# Fitting a nanobody to a SUF Fe-S cluster assembly protein

One residue from the end of the target's chain sat a phenylalanine, a flat, oily ring on a short tail. It belonged to a site built mostly from loops, where methionines, a tryptophan and a leucine lay alongside several acidic residues. The target was a bacterial SUF system Fe-S cluster assembly protein, and the binder was a nanobody.

Target sequence: MTDSPEPLEGAPLIAPSTTDHPLYDKVTEACRTVYDPEIPVNIYDLGLIYTVDISEENDVKIMMTLTAPGCPVAGDMPGWVAEAVEPLDGVKTVDVQLTWEPPWGMDMMSDEARLELGFM

Starting nanobody: QVQLQESGGGLVQAGGSLRLSCAASGSISRRYIMTWYRQAPGKQREWVATMLTPSLLFYASSVEGRFTLSRDNAKNTVYLQMNSLKPEDTAVYYCNLYQRSEHYWGQGTQVTVSS

Structure prediction before any mutation:
């Protein structure tokens, strides 16, 4: 279908998000710039972003997970996500929280990421 | 430039074991994924197992419980321990390394399981 190197498409996997908010696409694109230190797939396409909630006042709340609870960089990654989202024009506040439920699994990767990696 | 070398294939009786190795050399990123595939004559290449990280290992249902991935960090080498081998496991096994949006392939190693 697509022949060019484009960002892989994906959406938060486990709960409704504010997908009709004008900032939604910019916020998810910013998440696509963030990587796990060991994995060559951005965290959005990896399925680590569970919800993106954006209020009418442009306050952004993100629930995310990590690939394993014992990840050495567990404390750093929410900060990296916040740093990617905070400078976006129109964003007022950013709150990024970790959750461990549900535990992450490979089936949470976007279809495009699974295809790129050759799992299909 | 990355080069992969598979080894450890051979002829084994059903129920036996083999350990395959995939040694990576060259410019290896700190972020990479190692995957084993296999291809029997006249069939499409089949995904076997993926090491997403040393602690995140995934297996095809046909091999789960029989095959085990591991890594020797000092040698940039990933292993596939294959136990309880069956004739349907007969194939050329290939390792693949994915880094920096590119896939690198080894030449493959033949595994033949006789009854």
């Amino acid at each position: 279908m697509t022949d060019s190197p484009e960002p892989l498409e994906g959406a938060p996997l486990i709960a409704p998000s504010t997908t009709d908010h004008p900032l939604y696409d910019k916020v998810t694109e910013a998440c696509r710039t963030v990587y796990d230190p060991e994995i060559p797939v951005n965290i959005y396409d990896l399925g680590l972003i569970y919800t993106v909630d954006i209020s009418e006042e442009n306050d952004v709340k993100i629930m995310m997970t990590l690939t394993a609870p014992g990840c050495p960089v567990a404390g750093d990654m929410p900060g990296w996500v916040a740093e990617a989202v905070e400078p976006l024009d129109g964003v007022k506040t950013v709150d990024v929280q970790l959750t461990w439920e549900p535990p992450w699994g490979m089936d949470m990767m976007s279809d495009e990421a699974r295809l790129e990696l050759g799992f299909m | 430039q990355v080069q992969l070398q598979e080894s450890g294939g051979g002829l084994v009786q059903a129920g036996g074991s083999l350990r395959l190795s995939c040694a990576a050399s060259g410019s290896i990123s700190r972020r990479y994924i190692m995957t084993w595939y296999r291809q029997a004559p006249g069939k499409q290449r089949e995904w076997v197992a993926t090491m997403l990280t040393p602690s995140l290992l995934f297996y095809a249902s046909s091999v789960e419980g029989r095959f085990t991935l591991s890594r020797d960090n000092a040698k940039n080498t990933v292993y596939l321990q294959m136990n309880s081998l069956k004739p349907e496991d007969t194939a050329v096994y290939y390792c693949n390394l994915y880094q920096r949006s590119e896939h690198y392939w080894g030449q493959g190693t033949q595994v033949t399981v006789s009854s």

Every structure and binding effect described here was predicted by computer, not measured. Residues were numbered sequentially along each chain, rather than by an antibody scheme.

In the starting model, the binder's CDR1 lay against the target loop from D36 to P40. CDR2 met that phenylalanine, F119, along with target I39, T67, W104 and M106, while CDR3 faced the helix residues E116 and L117. From the binder's framework, W47 touched target M106, and Y37 hydrogen-bonded to the backbone of target L117 and G118. A script made each variant from the running best.

## 1. T35S and F58Y

Together, T35S in CDR1 and F58Y in CDR2 were expected to help, and both entered the running best. Binder T35 had grazed target F119, whereas serine made no consistent contact. Binder F58 had rested against target W104 and M106, and tyrosine kept only M106. These contacts did not explain the gain, and neither change could be credited alone.

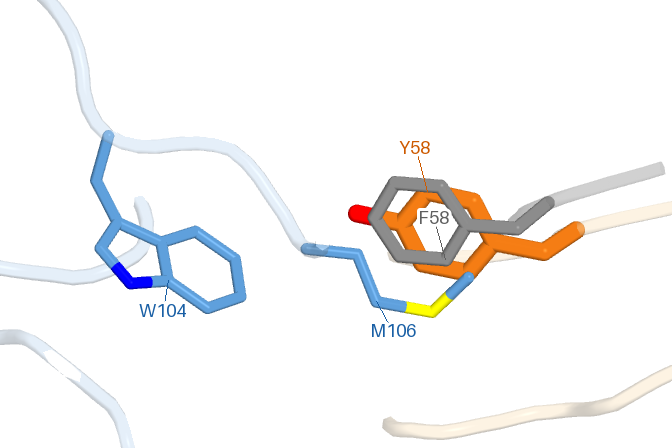
F58Y beside target W104 and M106, with the old side chain gray, the new one orange and target residues blue. Here and below, any dashes link polar atoms that lie close in one sampled model; the text goes by what most predictions agree on, which may be fewer bonds.

## 2. H103Y

H103Y in CDR3 was expected to hurt badly, so histidine stayed. It had hydrogen-bonded to the backbone of target E116 and leaned on L117. With tyrosine, the complex could not be modelled reliably. The longer side chain may have been unable to make the same bond in the same space.

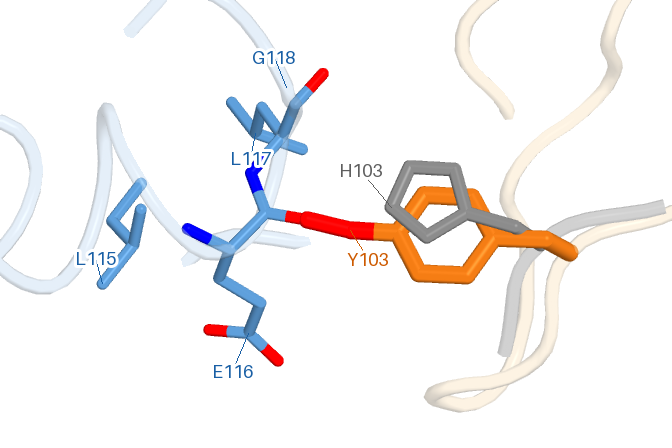
H103Y with target L115, E116, L117 and G118.

## 3. Y32L and I33V

Pairing Y32L with I33V in CDR1 was expected to make little difference, and neither was kept. Binder Y32 had only brushed target E38 and P40, while L32 formed a hydrogen bond to E38 between their backbones. V33 preserved isoleucine's contacts with target P40 and L117. Elsewhere, binder Y37 lost its bond to target L117, perhaps cancelling the gain.

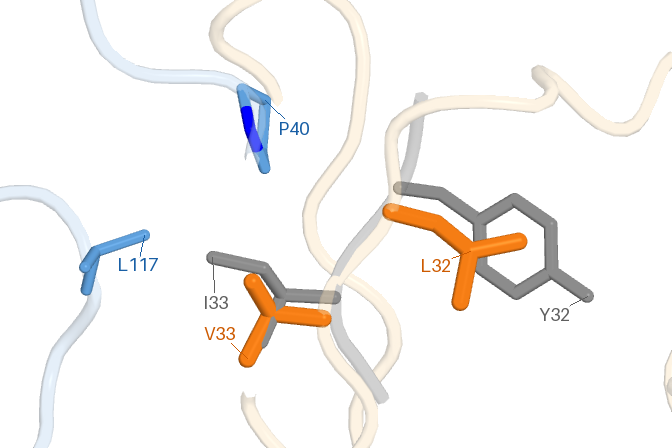
I33V and Y32L with target P40 and L117.

## 4. Y32M

The CDR1 change Y32M was expected to hurt and was dropped. Tyrosine and methionine both made only glancing contact with target E38 and P40, so the interface offered no clear reason for the loss.

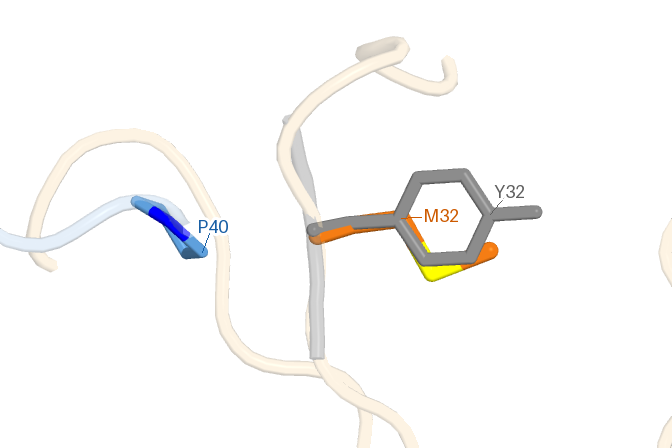
Y32M near target P40.

## 5. T53R

No real shift was expected from T53R in CDR2, and the running best stood. Threonine had packed against target I39. Arginine instead formed salt bridges with target D36 and E38, lay along E38 and hydrogen-bonded to T67. The charges were complementary, but the cost of stripping water from them and pinning down a flexible side chain may have consumed the benefit.

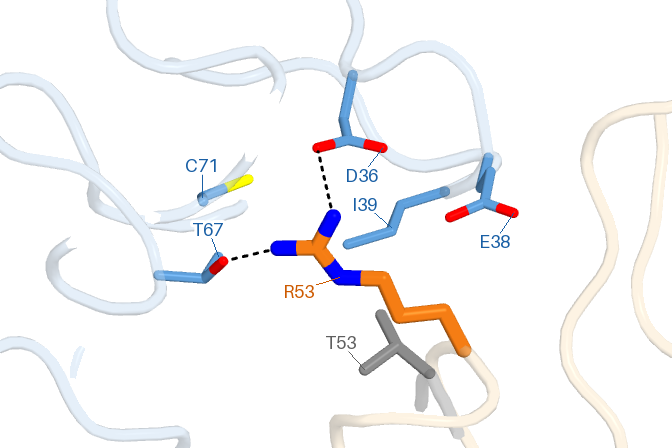
T53R with target D36, E38, I39, T67 and C71.

## 6. S101R

S101R in CDR3 was expected neither to help nor to hurt, and it was set aside. Like serine, arginine only skimmed target E116. Placing a positive charge near an acid was not enough to create a salt bridge.

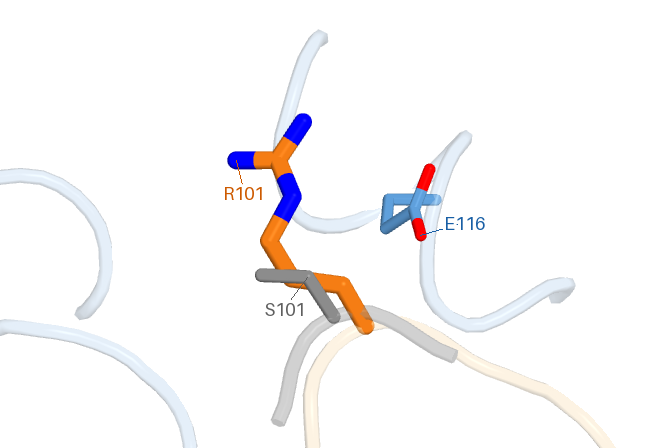
S101R near target E116.

## 7. R31N and S101G

A variant carrying R31N in CDR1 and S101G in CDR3 was expected to hurt severely and was discarded. Binder R31 had stretched across target Y35, P37, E38, I39 and P40, hydrogen-bonding to the backbone of D36. Binder S101 had hardly reached target E116. The variant gave no trustworthy structure. Losing arginine's reach was a plausible cause, but glycine could also have loosened CDR3.

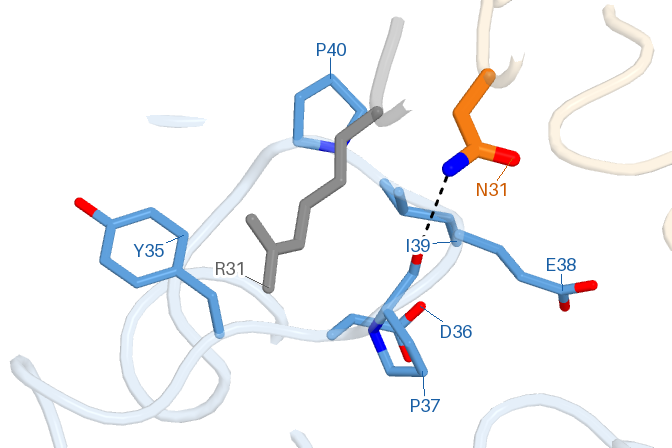
R31N against the target loop from Y35 to P40.

## 8. T50V

In CDR2, T50V was expected to help, and it joined the running best. Both side chains sat against target F119, and binder W47 regained contact with target M106. Valine has nearly the shape of threonine, with a methyl in place of the hydroxyl. That probably suited the oily ring better, since burying a hydroxyl without a partner is costly.

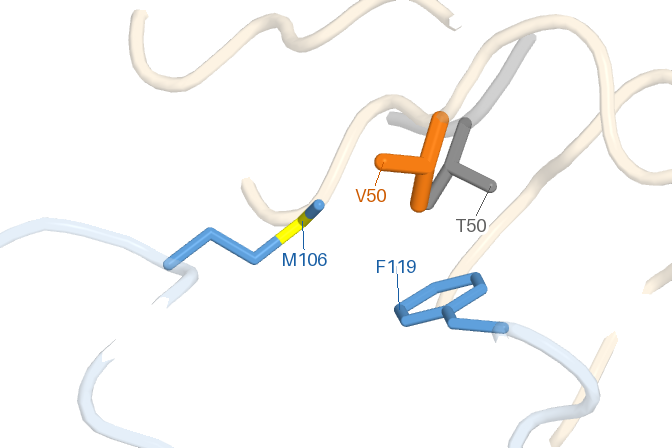
T50V with target M106 and F119.

## 9. Y58R

Y58R, also in CDR2, was expected to hurt a great deal, so tyrosine remained. Both residues touched target M106, and the contacts alone did not account for the drop. An aromatic ring likely made a better cover for methionine than a flexible, charged chain did.

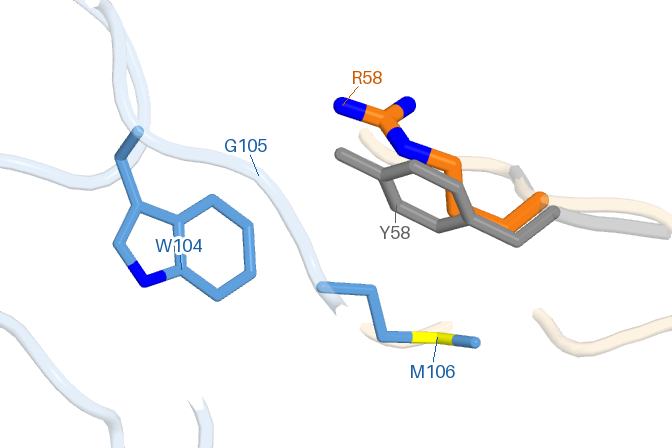
Y58R with target W104, G105 and M106.

## 10. S35T

Restoring the original CDR1 threonine with S35T was expected to help, and this variant became the running best. Either residue only grazed target F119, but binder Y37 recovered its hydrogen bond to the backbone of target G118. The extra methyl may have steadied the nearby framework. The result also pointed to F58Y as the useful half of variant 1, although that change was never tested alone.

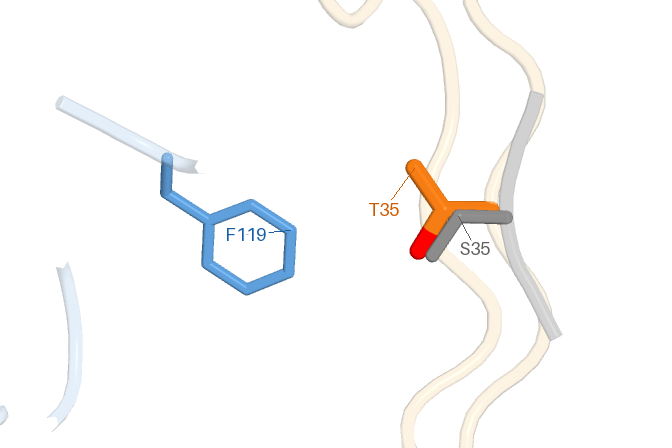
S35T near target F119.

## 11. I33Y and L52F

Combining I33Y in CDR1 with L52F in CDR2 was expected to hurt heavily, and both were rejected. Binder Y33 still touched target P40 and reached F119, but traded isoleucine's packing against L117 for a bond to its backbone. Binder F52 kept leucine's contacts with target M106 and M109, lost W104, and added I39 and F119.

Neighbours shifted too. Binder Y37, L56 and Y58 picked up target G118, W104 and G105, respectively. However, binder R31 and T53 both lost target I39, and binder Y37 lost its bond to target L117. One or both rings may have crowded a close-fitting interface.

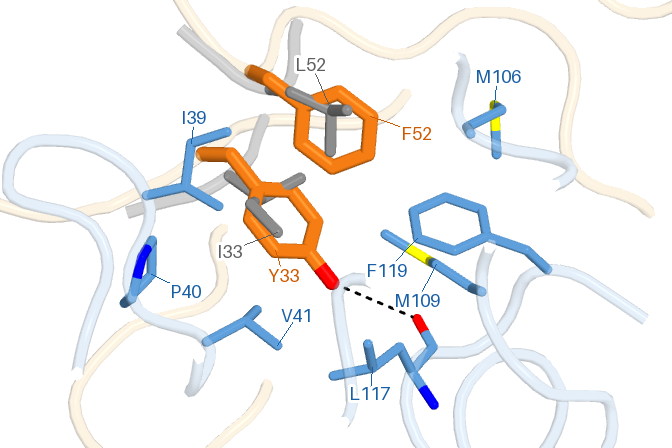
L52F and I33Y with target I39, P40, V41, M106, M109, L117 and F119.

## 12. R31N

On its own, R31N was expected to hurt, and arginine was retained. It had bonded to the backbone of target D36 and covered P37 through P40. The shorter asparagine bonded to the backbone of P37 and packed only against E38. Binder L52 gained target I39 and F119, apparently too little to compensate. This suggested that R31N had caused at least part of the loss in variant 7.

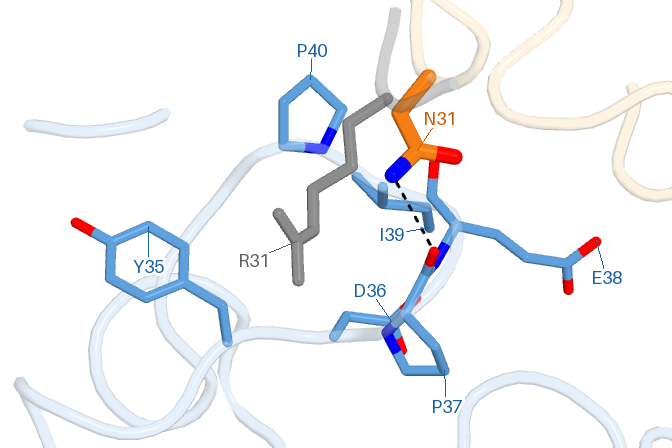
R31N with target Y35, D36, P37, E38, I39 and P40.

## 13. L56A

Trimming CDR2 with L56A was expected to have little effect, and it was not carried forward. Leucine had rested on target T67, while alanine scarcely reached T67 and A68. Binder Y32 and Y58 gained bonds to the backbones of target E38 and T67, respectively, and binder L52 lost target M106. The gains and losses may have balanced.

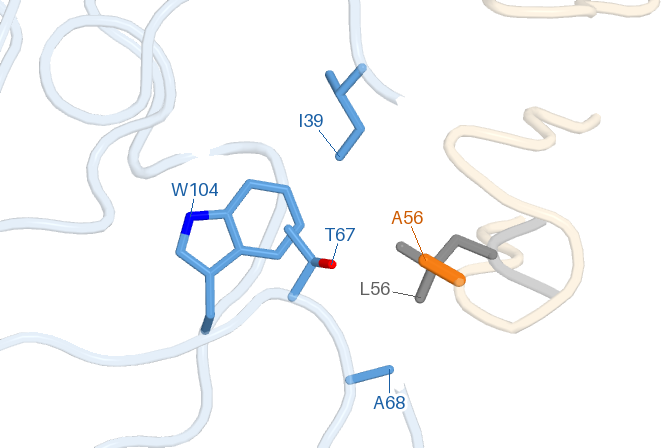
L56A with target I39, T67, A68 and W104.

## 14. Y98F

Predicted binding stayed about level with Y98F in CDR3, leaving the running best unchanged. Phenylalanine gave up tyrosine's hydrogen bond to target E116 but still nestled against P40, E116 and L117. The ring therefore seemed to matter more than its hydroxyl.

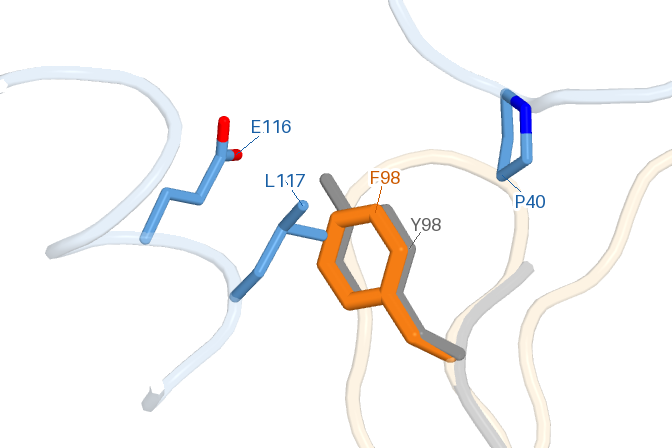
Y98F with target P40, E116 and L117.

## 15. S101H

S101H in CDR3 was expected to be roughly neutral, so serine stayed. Histidine kept the faint contact with target E116 and added an equally faint one with target Y35. As with arginine earlier, the position appeared too peripheral for a larger side chain to pay off.

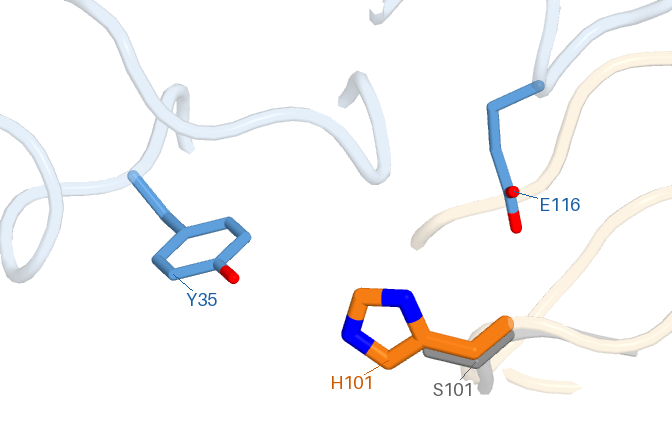
S101H near target Y35 and E116.

## 16. P54I

Neither help nor harm was expected from P54I in CDR2, and it was passed over. Proline had just brushed target E38, and isoleucine found no lasting partner. There seemed to be little interface here to lose.

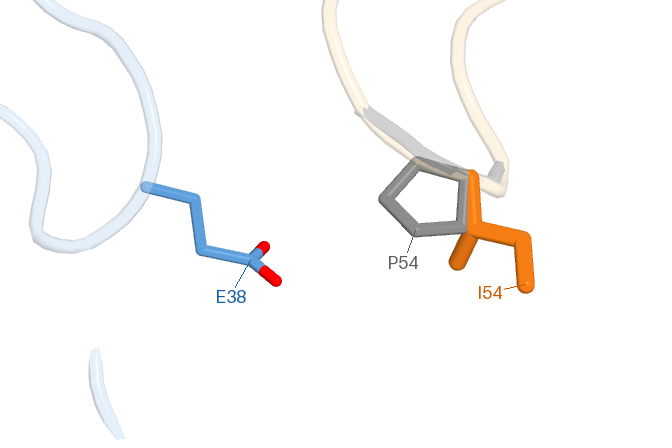
P54I near target E38.

## 17. L56Q

The CDR2 change L56Q was expected to leave binding much as it was, and leucine stayed. Glutamine kept the packing against target T67 and added hydrogen bonds to its side chain and backbone. Meanwhile, binder L52 gained target I39 but lost M106 and M109. The new polar bonds may only have offset that lost methionine packing.

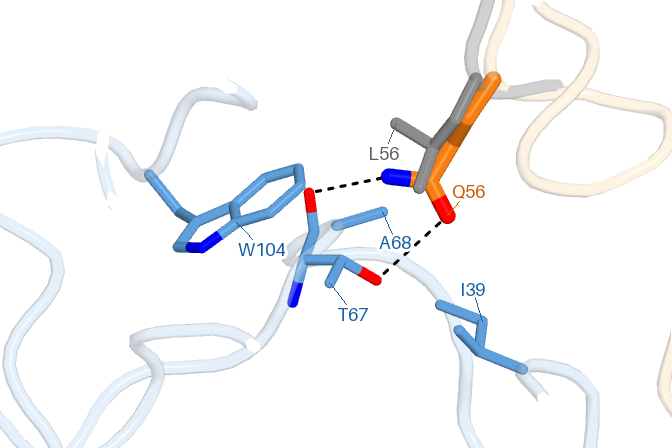
L56Q with target I39, T67, A68 and W104.

## 18. R30K

R30K in CDR1 was expected to change little and was not adopted. Arginine had hydrogen-bonded to the backbone of target P37, whereas lysine merely skirted P37 and E38. That bond appeared dispensable, at least with the positive charge preserved.

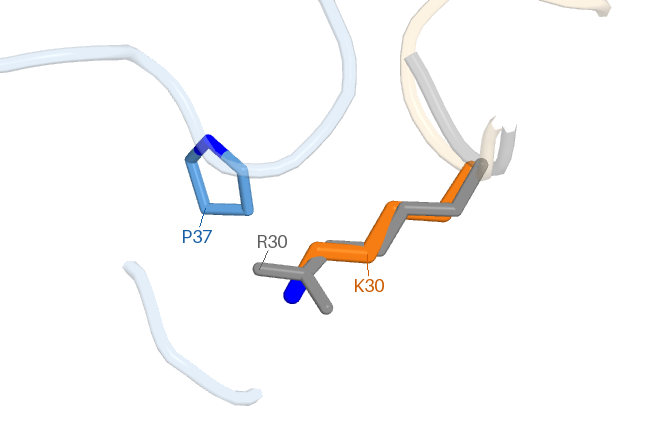
R30K near target P37.

## The resulting design

The overall best was variant 10, which was predicted to bind far better than the starting nanobody and had a confidently modelled interface. With position 35 back to threonine, it differed from the start only by T50V and F58Y.

Final nanobody: QVQLQESGGGLVQAGGSLRLSCAASGSISRRYIMTWYRQAPGKQREWVAVMLTPSLLYYASSVEGRFTLSRDNAKNTVYLQMNSLKPEDTAVYYCNLYQRSEHYWGQGTQVTVSS

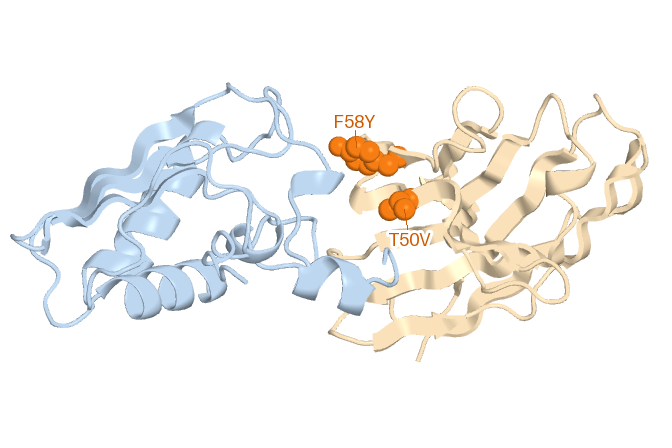
The whole final complex, with the target pale blue, the binder pale orange and the side chains from T50V and F58Y as orange spheres.

## What this target wanted from a binder

The predictions favored a nonpolar CDR2 surface over target W104, M106, M109 and F119: valine at binder position 50, leucine at 52 and an aromatic ring at 58. Along the target loop from D36 to P40, they favored the long arginine at binder position 31, with I33 bridging target P40 and L117. Around target E116 to G118, the models relied on a ring at binder position 98 and on hydrogen bonds from binder H103 and Y37 to the target backbone. Threonine was preferred to serine at binder position 35.

The changes tried at binder positions 30, 53, 54 and 56, and the larger residues at 101, brought no predicted gain, even when they added salt bridges or hydrogen bonds. The predictions argued against arginine at 58, tyrosine at 103, asparagine at 31, methionine at 32, and bulky rings at 33 and 52 together. Overall, they favored small changes that kept the existing shape, matched the target's oily patch and preserved the central bonds to its backbone.